Q: The target is a bacterial DUF306 domain-containing protein: MKKLLAFGAASVAIFSGCSVANLSVDDLQNKEFTISSYETNGKTFESNTIKTSISFDNKDKRVFGVSGCNRFFGNYKDQGDSIKIEDNLASTKMLCDQESMKFEDNFLRYFNGDFQITSDDNGIILENKKMKVYLK

The starting nanobody is: EVQLVESGGGLVQPGRSLTLSCAASGFTVSTYLMGWYRQAPGKQRELVAAIFGGQTAYADSVKGRFTISRDNAKNSIYLQMNSLRPEDTALYYCARVDFLSSGGYIEYWGQGTQVTVSS

The predicted pose of the binder on its target:
């Protein structure tokens, strides 16, 4: 049964933060996101005051950013309804505070493989079997 | 000024080895992240190996077979390629990676050296 289409008002009914939309790699392009948090192995890692960024560009299919205190970069493949992060990310190796290093080390360890791209009211979500990444 | 000159490519049989060299001028290789990339016909260019400050990274497809190294005295980087396979056939590029203050990066490329693995 089709949902009833209220106009601007049901557009009104387009409210709750429960909605999830499927996205493609095109929705990631030419934007600089913050990695607000990620989940792996039942643990959540919050960026809080740690400066993070991640960007995806279409030129040479590059993924790059700041995962804590270090810069990382590498390549991705566009697989239509998913994005594959290659297991070849390189990074700088500065030492910094333990909180930033812990966030970064765990992120870079697990950030590879095929991710489904979705969004909710809080931002973009990258998810695969081992990891769920929240981008703003 | 910045120059990267690759050499050592060629035609080899599967299972054989090659060593690629990249001579750099106009900058000091030890102060930059340096990498080897490859591009096979009809495919995008991909990172194969990288070296920075004694740390290395490798693509899954070459781990255990390829080794990147740096010789600071010769201002050069190398790629030792062992157990070569037909799928390693590609144009191989040396690159210097410059990180930008904006959080991105750019690459300076050499001309490339062709590696062809076929029986």
């Amino acid at each position: 049964m089709k949902k009833l289409l209220a106009f601007g008002a049901a557009s009104v009914a387009i409210f709750s933060g429960c909605s999830v939309a499927n996205l493609s790699v095109d929705d990631l392009q030419n934007k600089e996101f913050t990695i607000s948090s990620y989940e792996t192995n039942g643990k959540t890692f919050e960026s809080n005051t740690i400066k993070t960024s991640i960007s995806f560009d279409n030129k040479d299919k590059r993924v790059f950013g700041v995962s804590g205190c270090n810069r990382f970069f590498g390549n991705y493949k566009d697989q239509g309804d998913s994005i594959k992060i290659e297991d070849n990310l390189a990074s700088t190796k500065m030492l910094c505070d333990q909180e930033s290093m812990k966030f970064e080390d765990n992120f870079l360890r697990y950030f590879n493989g095929d991710f489904q791209i979705t969004s909710d009211d809080n931002g973009i979500i990258l998810e695969n079997k081992k990891m769920k990444v929240y981008l703003k | 000024e910045v120059q990267l000159v690759e050499s050592g490519g060629g035609l080899v049989q599967p299972g054989r080895s090659l060593t690629l060299s990249c001579a750099a001028s106009g900058f000091t290789v030890s102060t930059y992240l340096m990498g080897w990339y490859r591009q096979a016909p009809g495919k995008q260019r991909e990172l194969v190996a990288a070296i920075f400050g004694g740390q290395t990274a490798y693509a899954d497809s070459v781990k255990g077979r390829f080794t990147i190294s740096r010789d600071n005295a010769k201002n050069s980087i190398y790629l030792q390629m062992n157990s070569l396979r037909p799928e390693d056939t590609a144009l191989y590029y040396c690159a210097r990676v410059d990180f930008l203050s904006s959080g991105g990066y750019i690459e300076y490329w050499g001309q490339g050296t062709q590696v062809t693995v076929s029986s």

A: All structures and binding effects discussed here are computed, not measured.

Q: Numbering each chain sequentially, what does threonine in place of the binder's Gly104 do?

A: This CDR3 glycine grazes target Phe64 and Arg71. Predicted binding is weaker, so the start remains the running best. No reliable pose emerges; the loop may need glycine's smallness or flexibility.

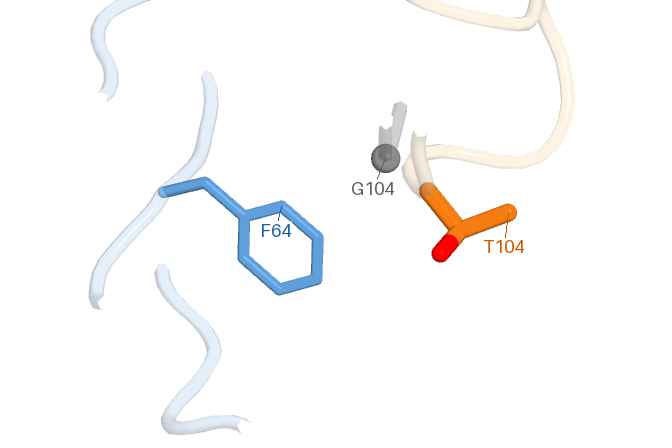
Threonine in place of Gly104 near target Phe64, with the old residue gray, the new orange and the target's blue. Here and below, any dashes link polar atoms that lie close in one sampled model; a bond that most other predictions lack is treated as absent in the text.

Q: What about aspartate in place of Phe52, with asparagine in place of Tyr58?

A: In CDR2, Phe52 rests against target Thr92, while Tyr58 skims target Asp87 and Asn88. The pair is predicted to boost binding and becomes the running best. Asp52 lies against target Lys93 and hydrogen-bonds to its backbone, Asn58 stays peripheral, and binder Gln44 gains contact with target Asp60. The hydrogen bond may explain the gain, though neither mutation is isolated.

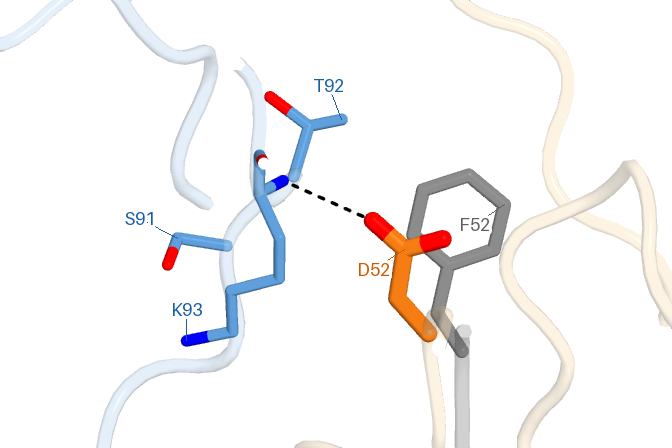
Aspartate in place of Phe52, beside target Ser91, Thr92 and Lys93.

Q: And aspartate in place of Gly103?

A: This CDR3 glycine's backbone hydrogen-bonds to target Arg71. The mutation is predicted to be neutral and is not kept. Asp103 forms a salt bridge with target Lys51, hydrogen-bonds to Ser53 and touches Val66, while its loop neighbors bond to Arg71. Repulsion from target Glu32 may cancel those gains.

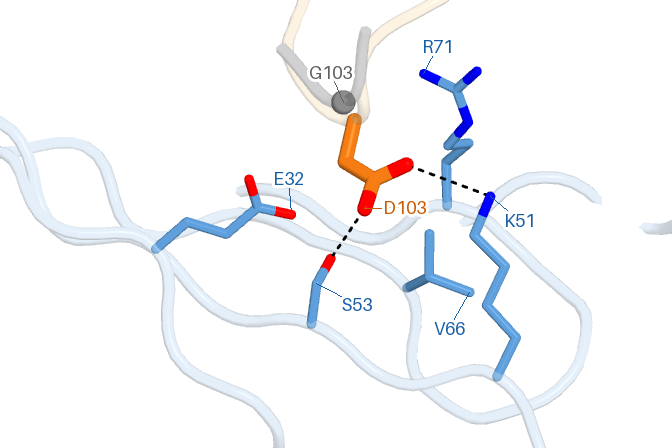
Aspartate in place of Gly103, among target Glu32, Lys51, Ser53, Val66 and Arg71.

Q: How does leucine in place of Asp52 fare with glycine in place of Ser101?

A: Asp52 holds the backbone of target Lys93; Ser101, in CDR3, only brushes target Arg71. Predicted binding is far weaker, with no dependable pose. Leucine's side chain cannot hydrogen-bond, a plausible cause, but glycine could also loosen the loop.

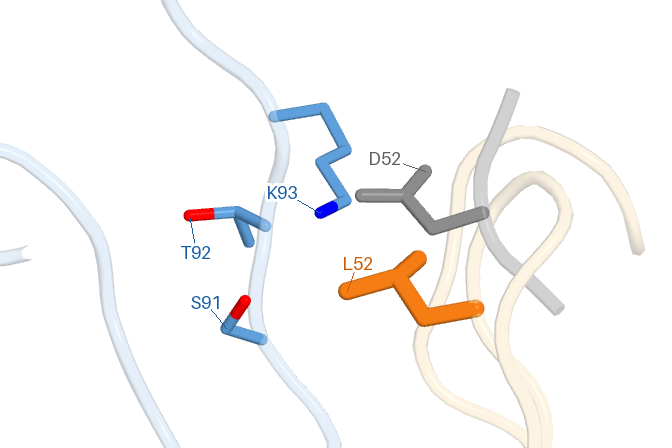
Leucine in place of Asp52, near target Ser91, Thr92 and Lys93.

Q: What happens with serine in place of Gly103?

A: The glycine offers its backbone hydrogen bond to target Arg71. Serine is favored by the calculation and joins the running best. It hydrogen-bonds to target Glu32 and Ser53, while binder Gly104 picks up a backbone bond to Arg71. A neutral hydroxyl probably suits the acidic Glu32 better than aspartate does.

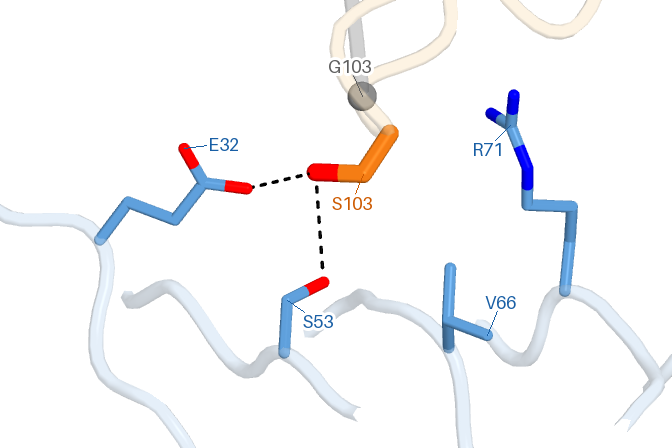
Serine in place of Gly103, with target Glu32, Ser53, Val66 and Arg71.

Q: And asparagine in place of Ala57?

A: This CDR2 alanine hardly reaches target Ala90. The predicted effect is positive, and the mutation is carried forward. Asn57 settles against Ala90, suggesting that the longer side chain closes a gap.

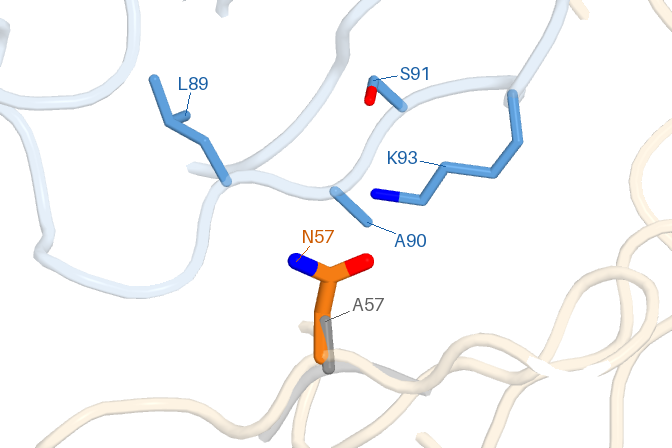
Asparagine in place of Ala57, near target Ala90, Ser91 and Lys93.

Q: What of valine in place of Phe99, plus arginine in place of Ser103?

A: In CDR3, Phe99 nestles against target Arg71, Phe73 and Thr92, and Ser103 bonds to target Glu32. This mutant is strongly disfavored by the calculation and has no credible pose. Lost aromatic packing or crowding by arginine could be responsible.

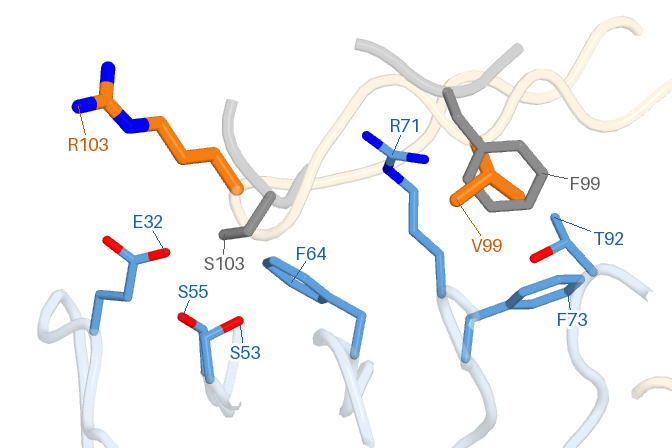
Valine in place of Phe99 and arginine in place of Ser103, with target Glu32, Arg71, Phe73 and Thr92.

Q: How about tyrosine in place of Asp52?

A: Asp52 touches target Lys93 and bonds to its backbone. Tyrosine is predicted to diminish binding. It leans on target Thr92, as the original phenylalanine did, so the polar link to Lys93 seems worth more than a ring against Thr92.

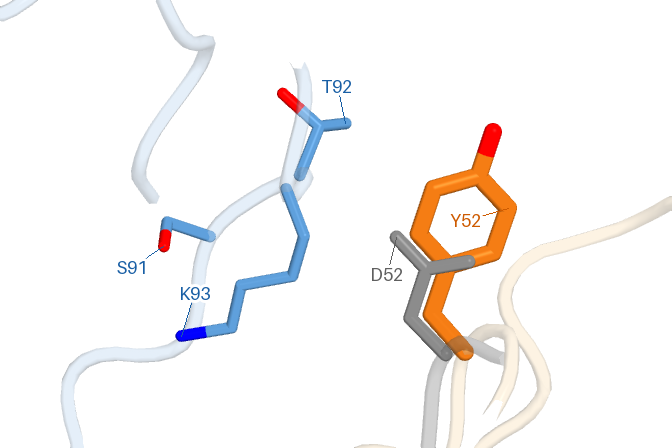
Tyrosine in place of Asp52, beside target Ser91, Thr92 and Lys93.

Q: And aspartate in place of Ser103, with phenylalanine in place of Gly104?

A: Ser103 bonds to target Glu32, and Gly104's backbone to target Arg71. The predicted effect is strongly negative. Asp103 presses its negative charge against Glu32, and Phe104 merely grazes target Arg62 and Phe64. Binder Leu100 loses its backbone bond to Arg71, and binder Gln44 its contact with target Lys61. Repulsion and a distorted loop may both contribute.

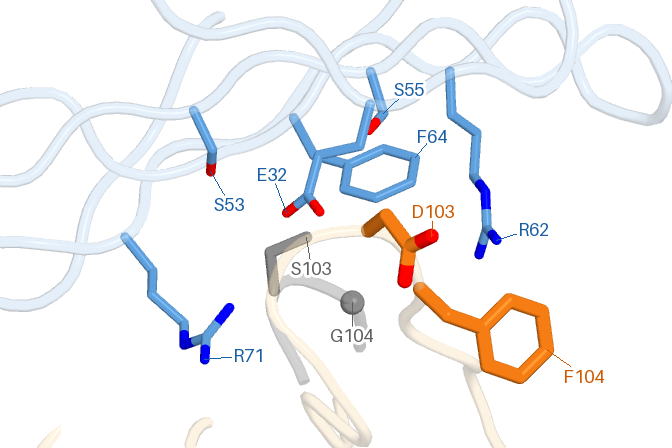
Aspartate in place of Ser103 and phenylalanine in place of Gly104, with target Glu32, Arg62, Phe64 and Arg71.

Q: What does phenylalanine in place of Leu33 do alongside proline in place of Asp52?

A: Leu33, in CDR1, sits against target Phe73, and Asp52 engages target Lys93. Predicted binding is weaker. Phe33 additionally reaches target Ser91 and Thr92, but Pro52 makes no lasting contact, and binder Gln55, Asn57 and Ala59 lose their packing. Disturbing CDR2 apparently outweighs anything the ring adds.

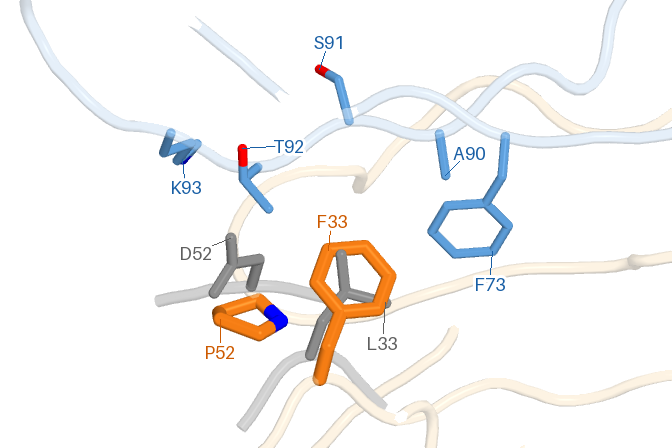
Phenylalanine in place of Leu33 and proline in place of Asp52, near target Phe73, Ser91, Thr92 and Lys93.

Q: What about valine in place of Phe99 alone?

A: The ring spans target Arg71, Phe73 and Thr92. Replacing it is predicted to be highly deleterious, leaving no trustworthy pose. Valine is probably too short to cover this patch, which could suffice to explain its earlier result with Arg103.

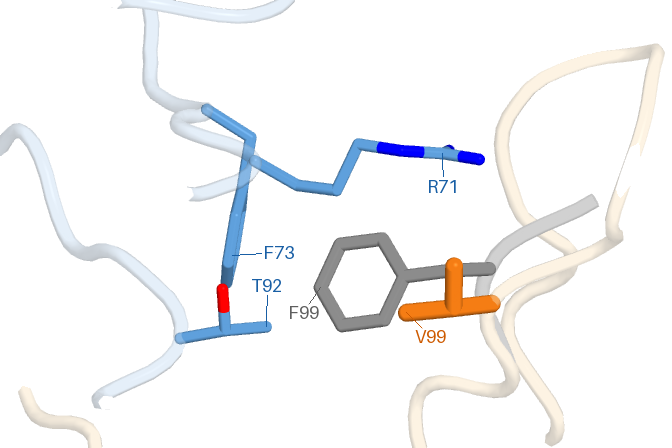
Valine in place of Phe99, overlaid on the earlier design's pose, with target Arg71, Phe73 and Thr92.

Q: And glycine in place of both Gln55 and Leu100?

A: Gln55, in CDR2, lies against target Lys93; Leu100, in CDR3, bonds to target Arg71 through its backbone. Predicted binding is stronger, making this the running best. Gly100 keeps that bond, while Gly55 scarcely meets Lys93. Binder Asn57 now hydrogen-bonds to Lys93 and the backbone of target Ser91, and binder Glu107 gains a salt bridge with target Lys59. The loops may settle more easily, though neither glycine can be credited alone.

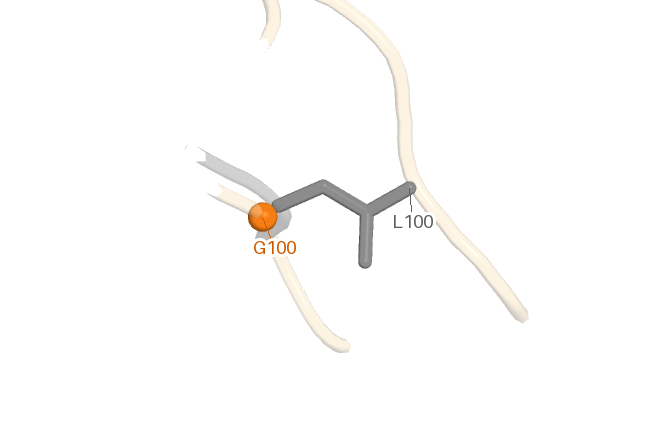
Glycine in place of Leu100, with no target residue near enough to draw.

Q: How does glutamine in place of Ser103 fare with valine in place of Tyr105?

A: Ser103 bonds to target Glu32. Tyr105, also in CDR3, covers target Arg62, Phe64 and Phe73, and its backbone bonds to Arg62. The pair is predicted to diminish binding sharply. No pose is reliable, but losing the broad ring is a plausible cause.

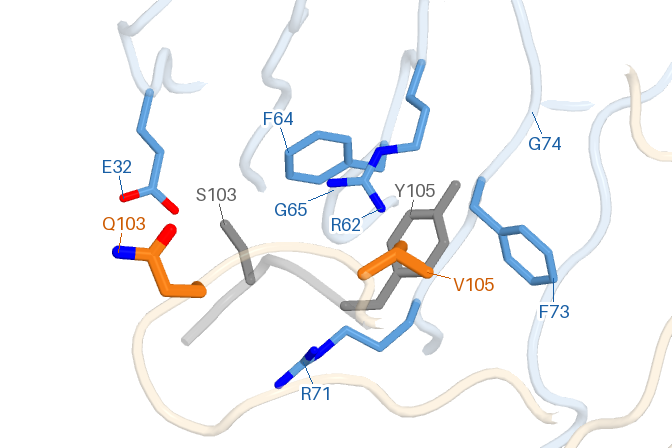
Valine in place of Tyr105 and glutamine in place of Ser103, overlaid on the earlier design's pose, with target Glu32, Arg62, Phe64 and Phe73.

Q: What about asparagine in place of Ala50?

A: This CDR2 alanine lightly touches target Phe73 and Ala90. Predicted binding is much weaker, with no convincing pose to show why. A larger, polar group may fit badly beside these nonpolar residues.

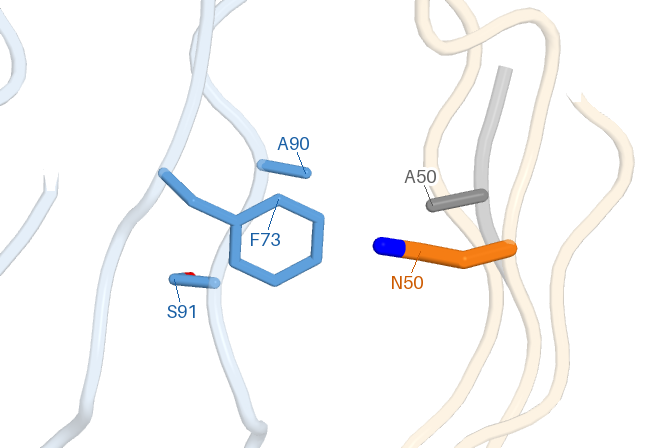
Asparagine in place of Ala50, near target Phe73, Ala90 and Ser91.

Q: And arginine in place of Ser102, with tryptophan in place of Tyr105?

A: In CDR3, Ser102's backbone bonds to target Arg71, while Tyr105 lies across target Arg62, Phe64 and Phe73. The calculation heavily disfavors this mutant and leaves its pose uncertain. Tryptophan may be too bulky, or the new arginine may repel Arg71.

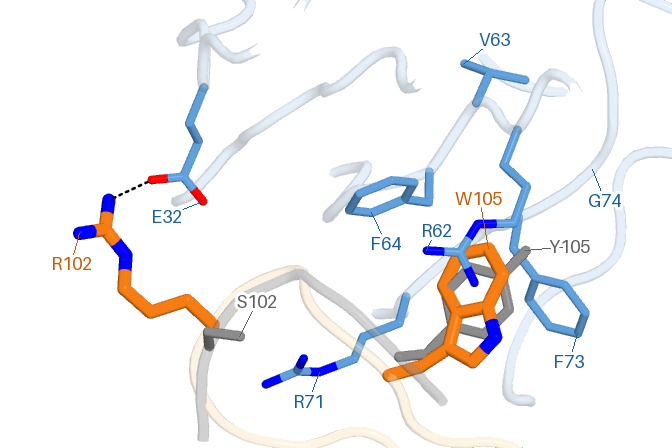
Tryptophan in place of Tyr105 and arginine in place of Ser102, with target Arg62, Phe64, Arg71 and Phe73.

Q: What of leucine in place of Asn57, plus threonine in place of Tyr105?

A: Asn57 touches target Ala90 and bonds to Ser91 and Lys93; Tyr105 covers target Arg62, Phe64 and Phe73. The predicted effect is severely negative, without a dependable pose. Losing either the amide or the ring could account for it.

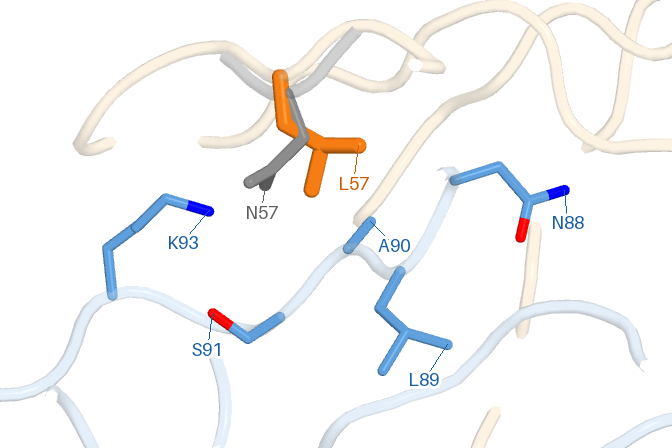
Leucine in place of Asn57, overlaid on the earlier design's pose, near target Ala90, Ser91 and Lys93.

Q: And valine in place of Asn57?

A: Asn57 again starts out against target Ala90, bonded to Ser91 and Lys93. Valine is predicted to be very deleterious. It retains the Ala90 contact but neither hydrogen bond, suggesting that packing alone is insufficient here.

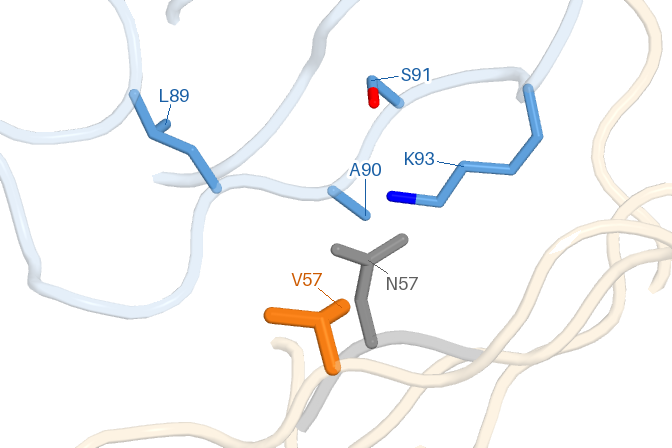
Valine in place of Asn57, beside target Ala90, Ser91 and Lys93.

Q: Which design ranks highest overall?

A: The one carrying Asp52, Gly55, Asn57, Asn58, Gly100 and Ser103, whose predicted binding is far stronger than the start's: EVQLVESGGGLVQPGRSLTLSCAASGFTVSTYLMGWYRQAPGKQRELVAAIDGGGTNNADSVKGRFTISRDNAKNSIYLQMNSLRPEDTALYYCARVDFGSSSGYIEYWGQGTQVTVSS

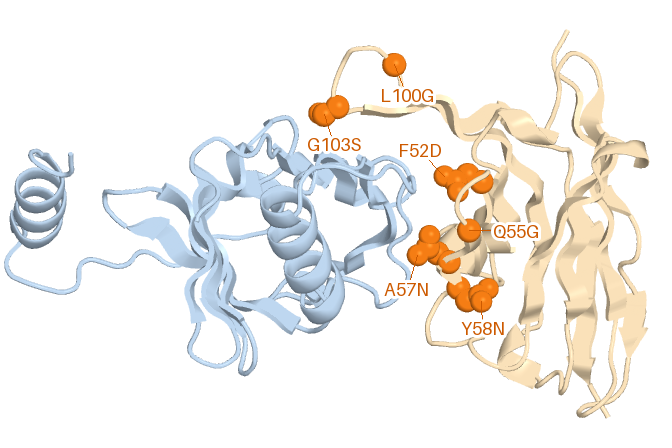
The final complex, with the target pale blue, the binder pale orange and side chains differing from the start as orange spheres.

Q: What does this target want from a binder?

A: The predictions favor nonpolar cover for target Phe73, supplied by binder Phe99 and Tyr105 with Leu33, Leu47 and Val97. The case for the ring at 99 is direct, whereas Tyr105 changes only alongside other mutations. They also favor small CDR3 residues: Gly100, Ser102 and Gly104 present their backbones to target Arg71, and Ser103 offers a neutral hydroxyl to target Glu32. Farther along, binder Glu107 pairs with target Lys59 and Arg62.

In CDR2, the predictions favor short polar side chains, Asp52 and Asn57, that hydrogen-bond to the target loop from Ser91 to Lys93. They disfavor swapping these for hydrophobic residues, shrinking Phe99 or enlarging Ala50 or Gly104, and they show no benefit from a negative charge beside target Glu32.